# Design review: a nanobody against a CaMKII-type association domain

The target site sets a chemical problem of mixed demands. A helix offers Asn15 and the positively charged Lys16. Beside it, strands and a loop present the acids Glu63 and Asp66, and close by lies a flatter patch of Ala61, Leu88, Tyr89 and Gln95. A binder has to answer both kinds of charge and still cover the patch.

The target is the calcium/calmodulin-dependent protein kinase II association-domain domain-containing protein from Rhodospirillaceae bacterium, possibly one domain of it. The binder is a nanobody, numbered sequentially along its chain rather than by an antibody scheme. Every structure and every outcome here is a computed prediction; no binding has been measured.

Target: MKAVEFAANWVGVVNKKSVTQILGLYSESATLLPTFSAVPAKGHNQIETYFRKLLSRDAVAVELDDGSVSVDDISANIRATYGTYTFLYSEQGVQKSFPARFTFVLDTDKLAPIIHHHSSLIPPSP
Starting nanobody: QVQLVESGGGLVQAEGSLRLSCLVSGDVSDYNSLGWYRQAPGKQREFVARIFDTGITFYADSVRGRFTISKDNSKKTLYLQMGSLQPEDTAVYYCRLRDLRVYWGQGTQVTVSS

Predicted structure:
């Protein structure tokens, strides 16, 4: 899979709502700075806890912002893939959207390529 | 390889209804989401409604309560039921499919007369 396609793949996997499949994207020692928690999640146990809470909401999905994805070549096997996506919630008939900026640091030689993932809300206009 | 063909557009009076269809064909074994977007003359294409493979739906504020997105996986068809139509809903309506890539249909014209 090309690094430029990884974010779309990640979004698709998250929208399948299987925590097991999501964890399969993260290396065992990966670090996640997640959109909806102030606390970094290190390793599969903490990343699992975060995604189980995220996906316990009634209706949640992620949509990638088309054309936002860029890739920096850090080394032969390390890519920084970054862009924007939007978390979409629907709770008790109320829809909310949360645009966010992301960076994936990928080891392209691994089946579980995410070694670091940062995701933060885009601040509202001043 | 992937084709999206919209149908069901036309001319309708205000407060009327239309049902748009989008037939999905080609090598599409899996997808993340299907959706409807629209573009009025001189405006940017805007989001109308989206349905995810899981069945979860989202709507633009301007259409919530009036439009319903649905799909029939056996017929590979996406629908948009549009009710309480207003002249401001006049636009070309586009079907969109997201998997690893984005695919667009050619669009169908909806014209709402006052």
């Amino acid at each position: 899979m090309k690094a430029v396609e990884f974010a779309a793949n990640w979004v698709g996997v998250v929208n399948k709502k299987s925590v097991t499949q999501i964890l399969g994207l993260y290396s065992e020692s990966a670090t996640l700075l997640p959109t909806f928690s102030a606390v970094p999640a290190k390793g599969h146990n903490q990343i699992e806890t975060y995604f189980r809470k995220l996906l316990s909401r009634d209706a949640v999905a992620v949509e990638l912002d088309d054309g936002s994805v860029s890739v920096d070549d850090i080394s032969a096997n390390i890519r920084a893939t970054y862009g924007t996506y939007t978390f979409l919630y629907s709770e008790q008939g109320v829809q909310k959207s949360f645009p966010a900026r992301f960076t994936f640091v990928l080891d392209t030689d691994k089946l579980a390529p995410i070694i670091h993932h940062h995701s933060s809300l885009i601040p509202p206009s001043p | 390889q992937v084709q999206l063909v919209e149908s069901g557009g036309g001319l309708v009076q205000a407060e009327g209804s239309l049902r748009l269809s989008c037939l999905v064909s080609g090598d599409v074994s899996d997808y993340n989401s299907l959706g409807w977007y629209r573009q009025a003359p001189g405006k940017q294409r805007e989001f109308v409604a989206r349905i995810f493979d899981t069945g979860i739906t989202f709507y633009a504020d301007s259409v919530r309560g009036r439009f319903t997105i649905s799909k029939d996986n056996s017929k590979k068809t996406l629908y948009l039921q549009m009710g309480s139509l207003q002249p401001e809903d006049t636009a070309v309506y586009y079907c969109r499919l997201r998997d690893l890539r984005v695919y667009w249909g050619q669009g169908t014209q909806v014209t709402v007369s006052s």

In the starting model, the binder's Arg50, Arg96 and Arg98 form salt bridges with the target's Glu63, the last two also with Asp66. Asp30 and Asp53 pair with Lys16. Phe52 and Phe58 cover the patch, and Leu100 rests on Ala8 and Asn9. Each round changes two residues of the baseline, the best design so far, and a pair is kept only if it is predicted to bind better.

## Round 1: isoleucine 56 to tyrosine, tyrosine 59 to threonine

Engineered into the baseline, the isoleucine 56 to tyrosine and tyrosine 59 to threonine mutation is predicted to loosen binding to the target. Both positions are in CDR2. Ile56 packs on the target's Ala59; Tyr56 keeps that and adds packing and a hydrogen bond to Lys17. Thr59 retains the backbone hydrogen bond to Gln95, but framework Arg64 loses its packing there. That loss may contribute, though the contacts do not fully explain the result. The baseline stands.

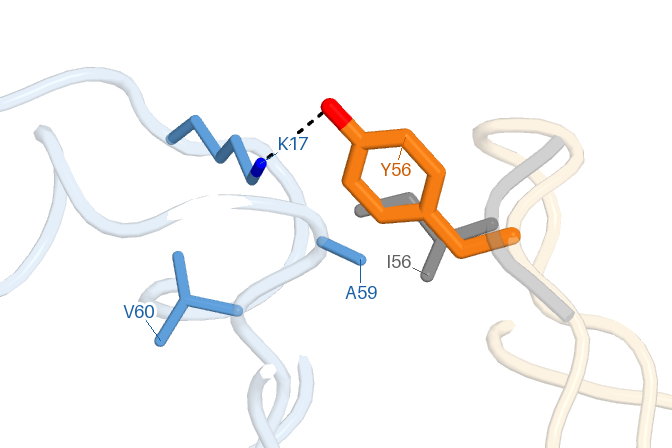
Isoleucine 56 to tyrosine, with the old side chain in gray, the new one in orange and the target's Lys17, Ala59 and Val60 in blue. The close-ups each come from a single predicted structure, whose polar contacts are dashed; the text follows the consensus of the predictions, so the two can differ.

## Round 2: asparagine 32 to alanine, phenylalanine 52 to leucine

Asparagine 32 to alanine with phenylalanine 52 to leucine is a large predicted loss for binding. In the baseline, Asn32 (CDR1) packs on Gly12 and Asn15 and hydrogen-bonds to Asn15, while Phe52 (CDR2) packs on Asn15, Ala61 and Leu88. The variant yields no reliable placement on the target, so its own contacts cannot be read. Both new side chains are smaller, and Ala32 cannot make a side-chain hydrogen bond, which probably weakens this region.

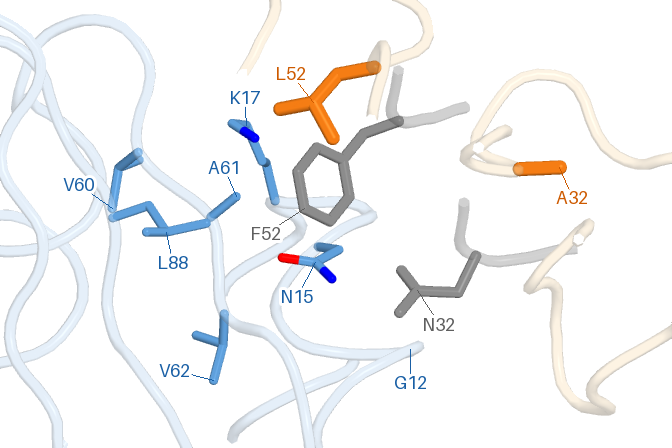
Asparagine 32 to alanine and phenylalanine 52 to leucine, shown with the target's Gly12, Asn15, Ala61 and Leu88.

## Round 3: phenylalanine 52 to serine, arginine 98 to proline

The phenylalanine 52 to serine, arginine 98 to proline form of the binder is predicted to grip the target far less tightly. Phe52 supplies aromatic packing on Asn15, Ala61 and Leu88; Arg98, in CDR3, bridges Glu63 and Asp66 and packs on Leu64. Again the model finds no trustworthy pose. Serine is small and proline uncharged, so lost packing and lost charge pairing are both plausible causes, and the pair does not separate them.

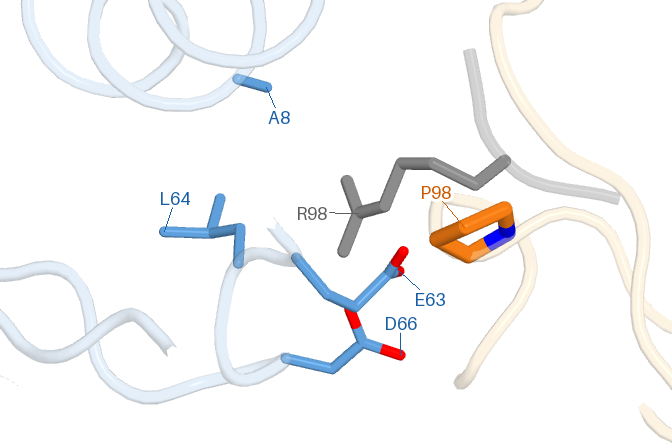
Arginine 98 to proline, laid onto the earlier design's pose near the target's Glu63, Leu64 and Asp66.

## Round 4: asparagine 32 to phenylalanine, arginine 96 to asparagine

The asparagine 32 to phenylalanine, arginine 96 to asparagine variant is predicted to engage the target far less strongly than the baseline does. Asn32's contacts with Gly12 and Asn15 disappear, as do the salt bridges from Arg96 (CDR3) to Glu63 and Asp66. Neither replacement holds a steady contact. Ser33 and Arg98 also lose their links to Glu63, and Leu100 leaves Ala8. Removing a positive charge that faces two acids likely contributes.

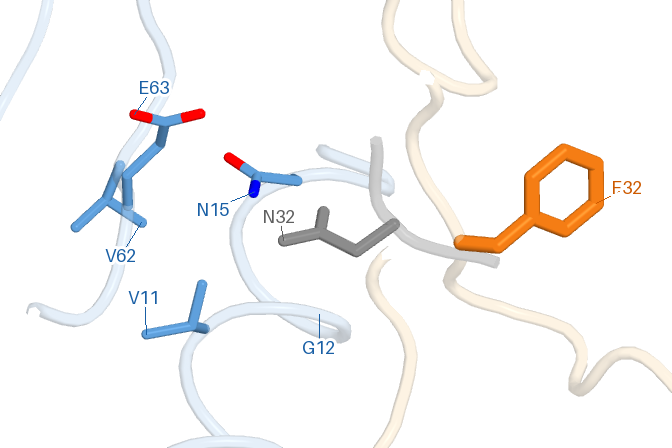
Asparagine 32 to phenylalanine beside the target's Gly12, Asn15 and Glu63.

## Round 5: asparagine 32 to aspartate, aspartate 53 to tryptophan

Binding-wise, the asparagine 32 to aspartate, aspartate 53 to tryptophan variant is predicted to be improved. Asp32 keeps the hydrogen bond to Asn15 and packing on it, but brings a negative charge close to Glu63. In CDR2, Asp53's salt bridge with Lys16 gives way to Trp53 packing on that same lysine. Ser33's hydrogen bond to Glu63 and Phe58's packing on Tyr89 are lost. A broad aromatic surface against the lysine may outweigh these costs. Both changes join the baseline.

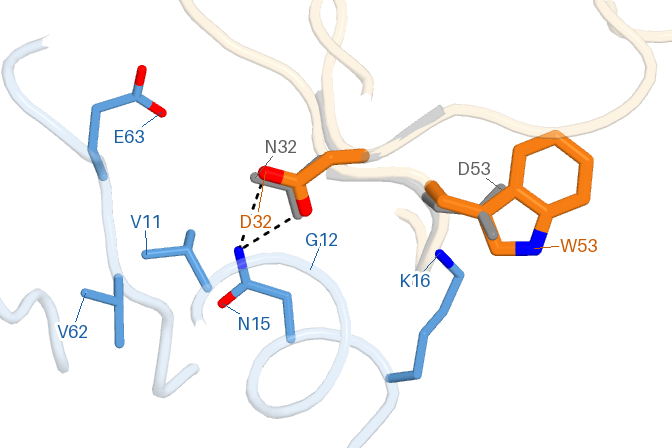
Asparagine 32 to aspartate and aspartate 53 to tryptophan, with the target's Asn15, Lys16 and Glu63.

## Round 6: isoleucine 56 to arginine, phenylalanine 58 to glutamine

Engineered into the baseline, the isoleucine 56 to arginine and phenylalanine 58 to glutamine mutation is predicted to loosen binding to the target severely. Ile56 packs on Ala59, and Phe58, also in CDR2, packs on Leu88 and Gln95. The variant has no dependable pose. Two greasy side chains become polar ones, a poor exchange where the contacts are mainly packing.

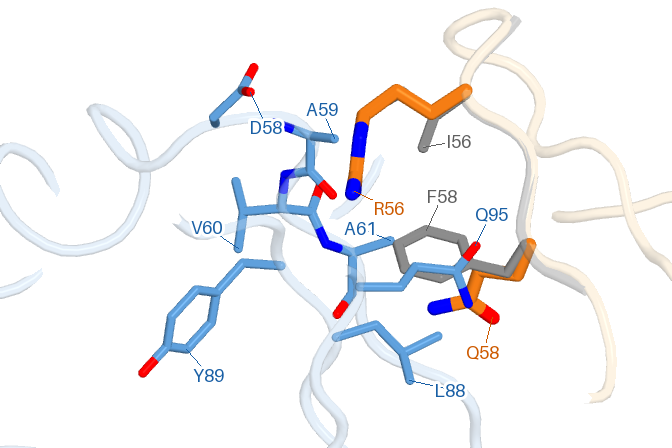
Isoleucine 56 to arginine and phenylalanine 58 to glutamine, laid onto the earlier design's pose by the target's Ala59, Leu88 and Gln95.

## Round 7: arginine 96 to phenylalanine, aspartate 99 to glycine

Arginine 96 to phenylalanine with aspartate 99 to glycine is a large predicted loss for binding. Arg96's salt bridges to Glu63 and Asp66 vanish, and Phe96 finds no lasting contact. Position 99, in CDR3, only grazes Ala8 before and after. Leu100 loses its packing on Ala8, while Asp32 no longer crowds Glu63. An uncharged ring cannot replace arginine's charge opposite two acids, the likeliest reason here.

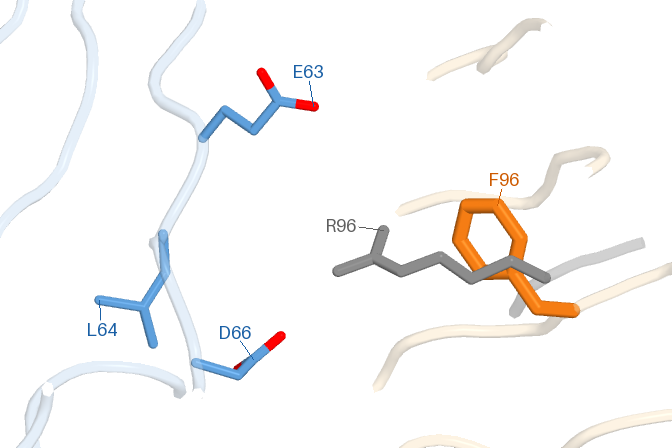
Arginine 96 to phenylalanine near the target's Glu63, Leu64 and Asp66.

## Round 8: threonine 57 to isoleucine, phenylalanine 58 to leucine

The threonine 57 to isoleucine, phenylalanine 58 to leucine form of the binder is predicted to grip the target far less tightly. Thr57 (CDR2) has only marginal contact with Gln95, whereas Phe58 packs on Leu88 and Gln95. No convincing pose emerges. Leucine stays greasy but lacks the aromatic ring, which may matter on this patch; Ile57's share is unknown.

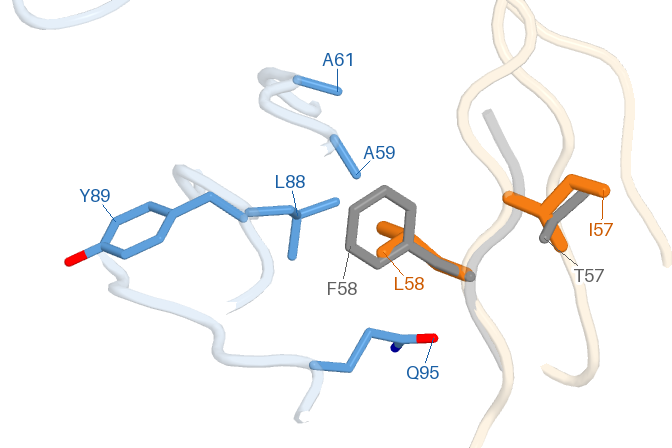
Threonine 57 to isoleucine and phenylalanine 58 to leucine, laid onto the earlier design's pose with the target's Leu88, Tyr89 and Gln95.

## Round 9: phenylalanine 58 to tyrosine, tyrosine 59 to tryptophan

The phenylalanine 58 to tyrosine, tyrosine 59 to tryptophan variant is predicted to engage the target more strongly than the baseline does. Tyr58 keeps the packing on Leu88 and Gln95, and its side chain adds hydrogen bonds to the backbone of Ala59 and Tyr89. Trp59 preserves its own backbone hydrogen bond to Gln95 and now packs on that residue too. Asp32's unfavorable closeness to Glu63 also eases. Added polar contacts without lost aromatic packing offer a sensible explanation. Both changes carry forward.

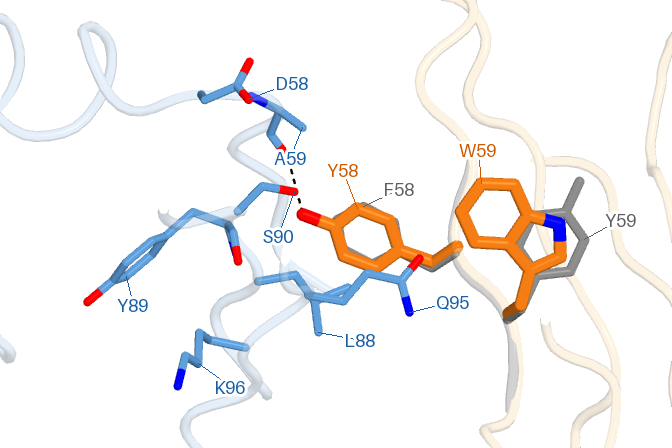
Phenylalanine 58 to tyrosine and tyrosine 59 to tryptophan, with the target's Ala59, Leu88, Tyr89 and Gln95.

## Round 10: arginine 50 to aspartate, aspartate 99 to asparagine

Binding-wise, the arginine 50 to aspartate, aspartate 99 to asparagine variant is predicted to be badly impaired. Arg50, in CDR2, packs on Glu63 and forms a salt bridge with it; Asp99 has only slight contact with Ala8. The variant's pose cannot be trusted. Reversing the charge at 50 would set acid against acid, the probable main problem.

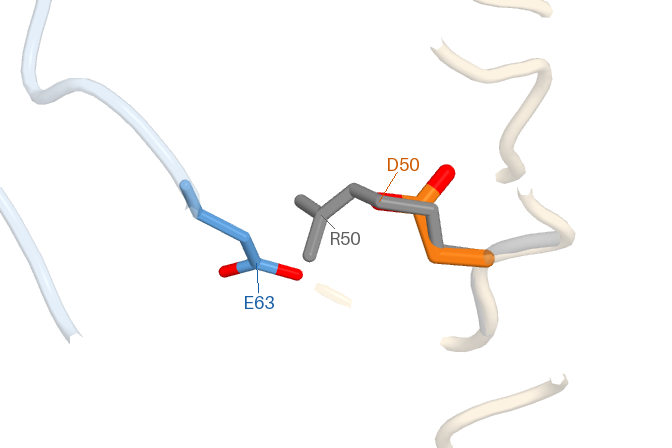
Arginine 50 to aspartate, laid onto the earlier design's pose opposite the target's Glu63.

## Round 11: arginine 50 to histidine, arginine 96 to leucine

Engineered into the baseline, the arginine 50 to histidine and arginine 96 to leucine mutation is predicted to loosen binding to the target greatly. Arg50 pairs with Glu63, and Arg96 with Asp66. The model gives the variant no firm position. Leucine has no charge and histidine is at best a weaker positive partner, so the acids probably go poorly answered.

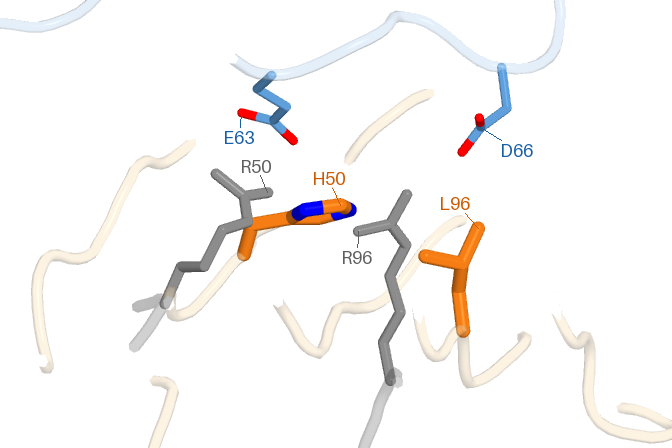
Arginine 50 to histidine and arginine 96 to leucine, with the target's Glu63 and Asp66.

## Round 12: tyrosine 31 to glutamate, valine 102 to tyrosine

Tyrosine 31 to glutamate with valine 102 to tyrosine is a large predicted loss for binding. Both residues have only light contact in the baseline, Tyr31 (CDR1) with Lys16 and Val102 (CDR3) with Asp66. The variant lacks a credible pose. Charge alone would have favored a glutamate near Lys16, so these contacts leave the drop unexplained.

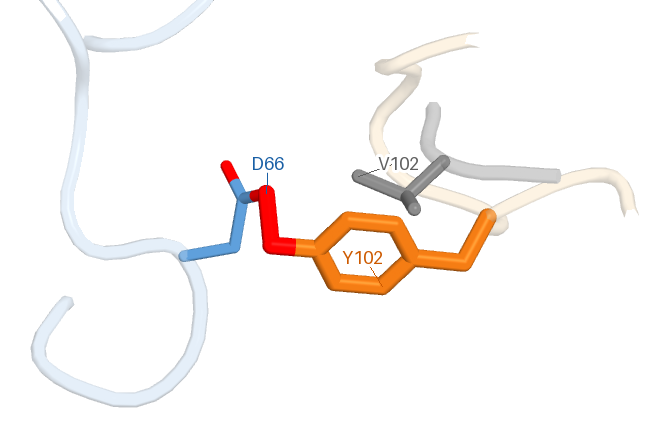
Valine 102 to tyrosine beside the target's Asp66.

## Round 13: serine 29 to aspartate, phenylalanine 52 to tyrosine

The serine 29 to aspartate, phenylalanine 52 to tyrosine form of the binder is predicted to grip the target more tightly. Position 29, in CDR1, has no steady contact either way. Tyr52 still packs on Asn15 and Ala61, and its contact with Glu63 changes from packing to a hydrogen bond. Tyr31's backbone also gains a hydrogen bond to Lys16. The new polar link to Glu63 is a likely contributor, though Asp29 cannot be ruled out. Both changes enter the baseline.

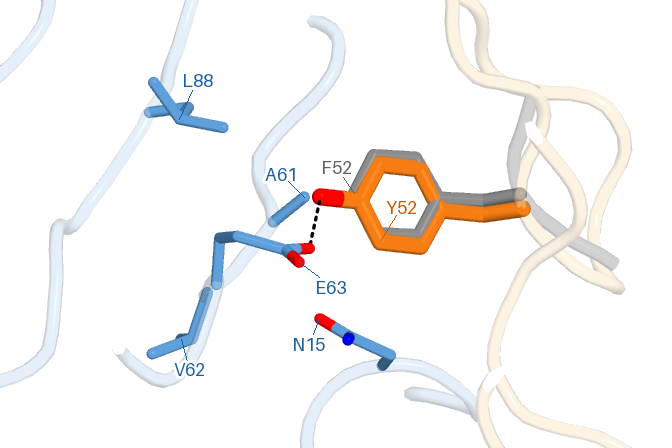
Phenylalanine 52 to tyrosine among the target's Asn15, Ala61 and Glu63.

## Round 14: tyrosine 58 to histidine, arginine 96 to threonine

The tyrosine 58 to histidine, arginine 96 to threonine variant is predicted to engage the target far less strongly than the baseline does. At stake are Tyr58's packing and backbone-directed hydrogen bonds, and Arg96's salt bridges to Glu63 and Asp66. No solid pose is found. Threonine cannot supply the missing charge, a probable part of the loss; histidine's share stays open.

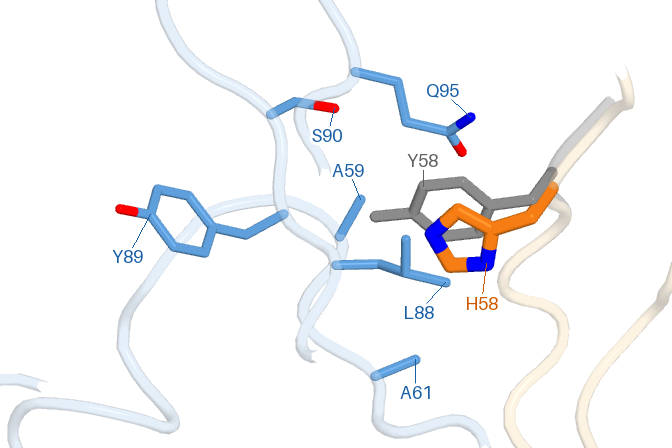
Tyrosine 58 to histidine near the target's Ala59, Leu88, Tyr89 and Gln95.

## Round 15: tyrosine 52 to lysine, arginine 96 to histidine

Binding-wise, the tyrosine 52 to lysine, arginine 96 to histidine variant is predicted to be severely impaired. Tyr52 packs on Asn15 and Ala61 and hydrogen-bonds to Glu63; Arg96 bridges Glu63 and Asp66. The variant's placement is too uncertain to interpret. Lysine could in principle attract Glu63, but it brings no aromatic ring, and losing that packing may cost more.

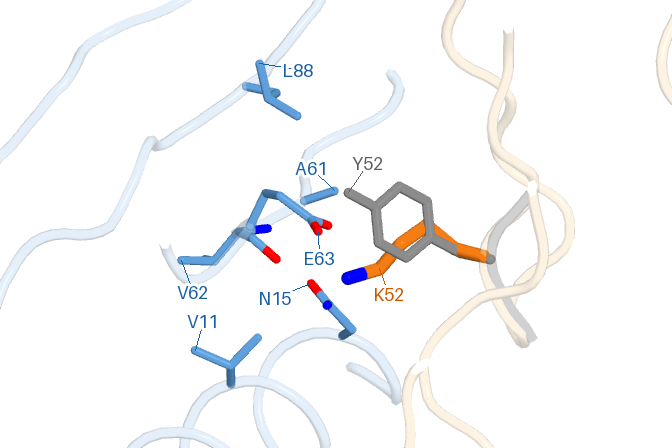
Tyrosine 52 to lysine, laid onto the earlier design's pose with the target's Asn15, Ala61 and Glu63.

## Round 16: tyrosine 31 to arginine, tyrosine 58 to phenylalanine

Engineered into the baseline, the tyrosine 31 to arginine and tyrosine 58 to phenylalanine mutation is predicted to loosen binding to the target. Arg31 gives up the backbone hydrogen bond to Lys16 but packs on that lysine and hydrogen-bonds to Asn9. Phe58 packs on Ala61, Leu88, Tyr89 and Gln95, yet loses the hydrogen bonds to the backbone of Ala59 and Tyr89. Thr54 gains packing on Lys16. The lost hydrogen bonds plausibly outweigh the added packing.

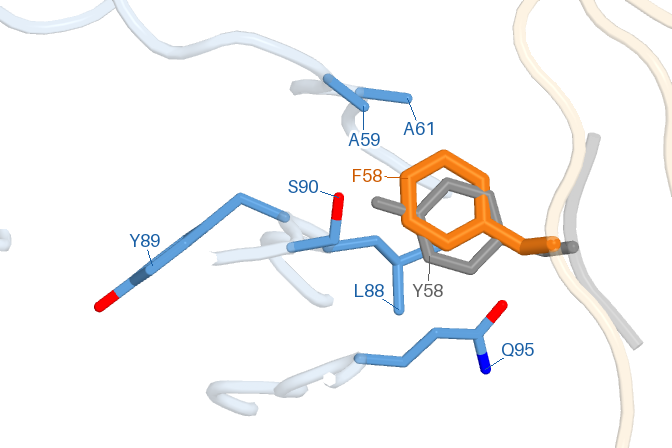
Tyrosine 58 to phenylalanine, with the target's Ala59, Ala61, Leu88 and Tyr89.

## Round 17: aspartate 32 to isoleucine, arginine 50 to tyrosine

Aspartate 32 to isoleucine with arginine 50 to tyrosine is a large predicted loss for binding. Asp32 packs on Gly12 and hydrogen-bonds to Asn15, despite sitting near Glu63; Arg50 pairs with that glutamate. The model cannot place the variant securely. Isoleucine relieves the like charge but cannot hydrogen-bond through its side chain, and tyrosine lacks arginine's positive charge. Either could contribute.

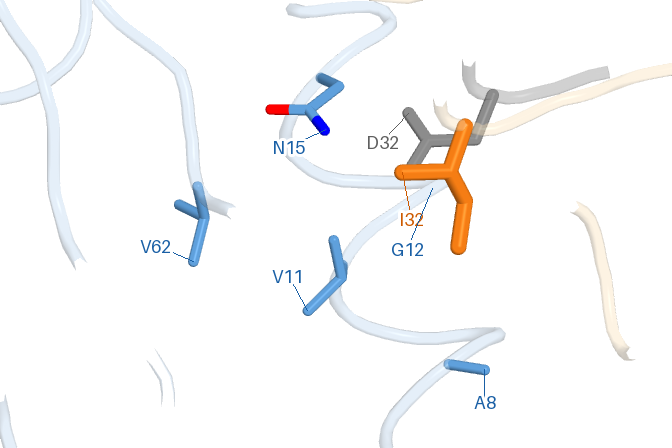
Aspartate 32 to isoleucine, laid onto the earlier design's pose by the target's Gly12 and Asn15.

## Round 18: serine 33 to aspartate, tyrosine 52 to phenylalanine

The serine 33 to aspartate, tyrosine 52 to phenylalanine form of the binder is predicted to grip the target far less tightly. Ser33 (CDR1) lightly touches Glu63, and Tyr52 hydrogen-bonds to it. No reliable pose results. Phe52 served in earlier baselines, so Asp33, a new acid near Glu63, is the stronger suspect, though not an isolated one.

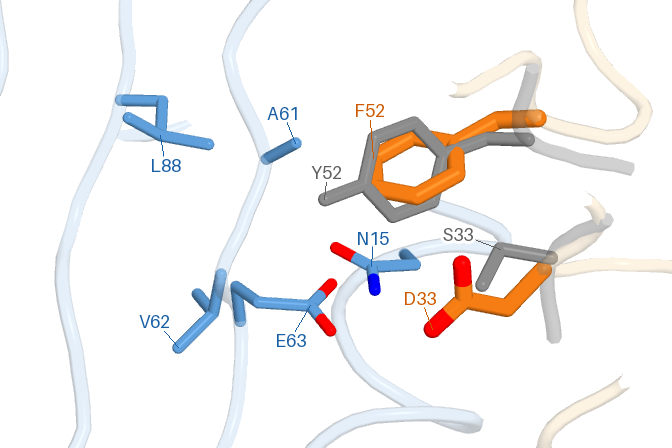
Serine 33 to aspartate and tyrosine 52 to phenylalanine, laid onto the earlier design's pose with the target's Asn15, Ala61 and Glu63.

## The best design

The best design is the baseline set in round 13. It carries Asp29, Asp32, Tyr52, Trp53, Tyr58 and Trp59, and is predicted to bind far better than the starting nanobody, with a confidently modelled interface.

Final nanobody: QVQLVESGGGLVQAEGSLRLSCLVSGDVDDYDSLGWYRQAPGKQREFVARIYWTGITYWADSVRGRFTISKDNSKKTLYLQMGSLQPEDTAVYYCRLRDLRVYWGQGTQVTVSS

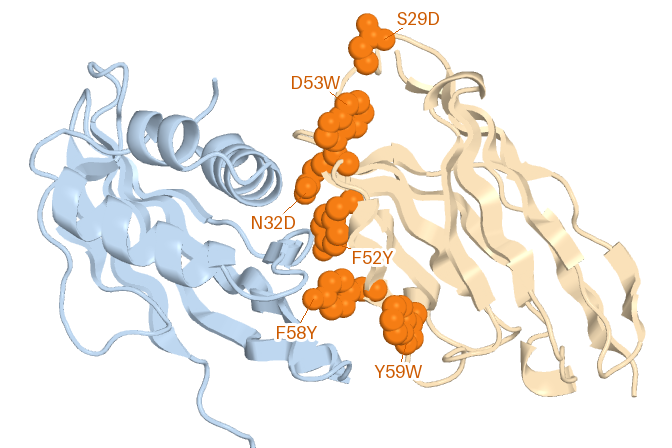
The whole final complex, with the target in pale blue, the binder in pale orange and the side chains that differ from the start as orange spheres.

## What this target wants from a binder

The predictions favor positive charge facing Glu63 and Asp66. Keep arginine at 50, 96 and 98: every replacement tried there comes with a large predicted loss, although always alongside a second change. Avoid adding acids near Glu63. Asp32 is a tolerated exception, perhaps because it also hydrogen-bonds to Asn15.

Over the patch, positions 52 and 58 want aromatic rings, preferably tyrosine, which combines packing with hydrogen bonding. Leucine and polar or charged substitutes at these positions all appear in much weaker variants. At 59, tryptophan accompanies a gain and threonine a loss. At 56, isoleucine is best left on Ala59, since neither tyrosine nor arginine appears in an improved design.

Near Lys16, tryptophan at 53 looks favorable, but it arrived together with Asp32, so the credit is shared. Tyrosine at 31 is the safer choice over glutamate or arginine. Leu100, never varied, keeps its packing on Ala8 and Asn9 and is reasonable to retain. Because every round changes two residues, testing these substitutions singly is the natural next step.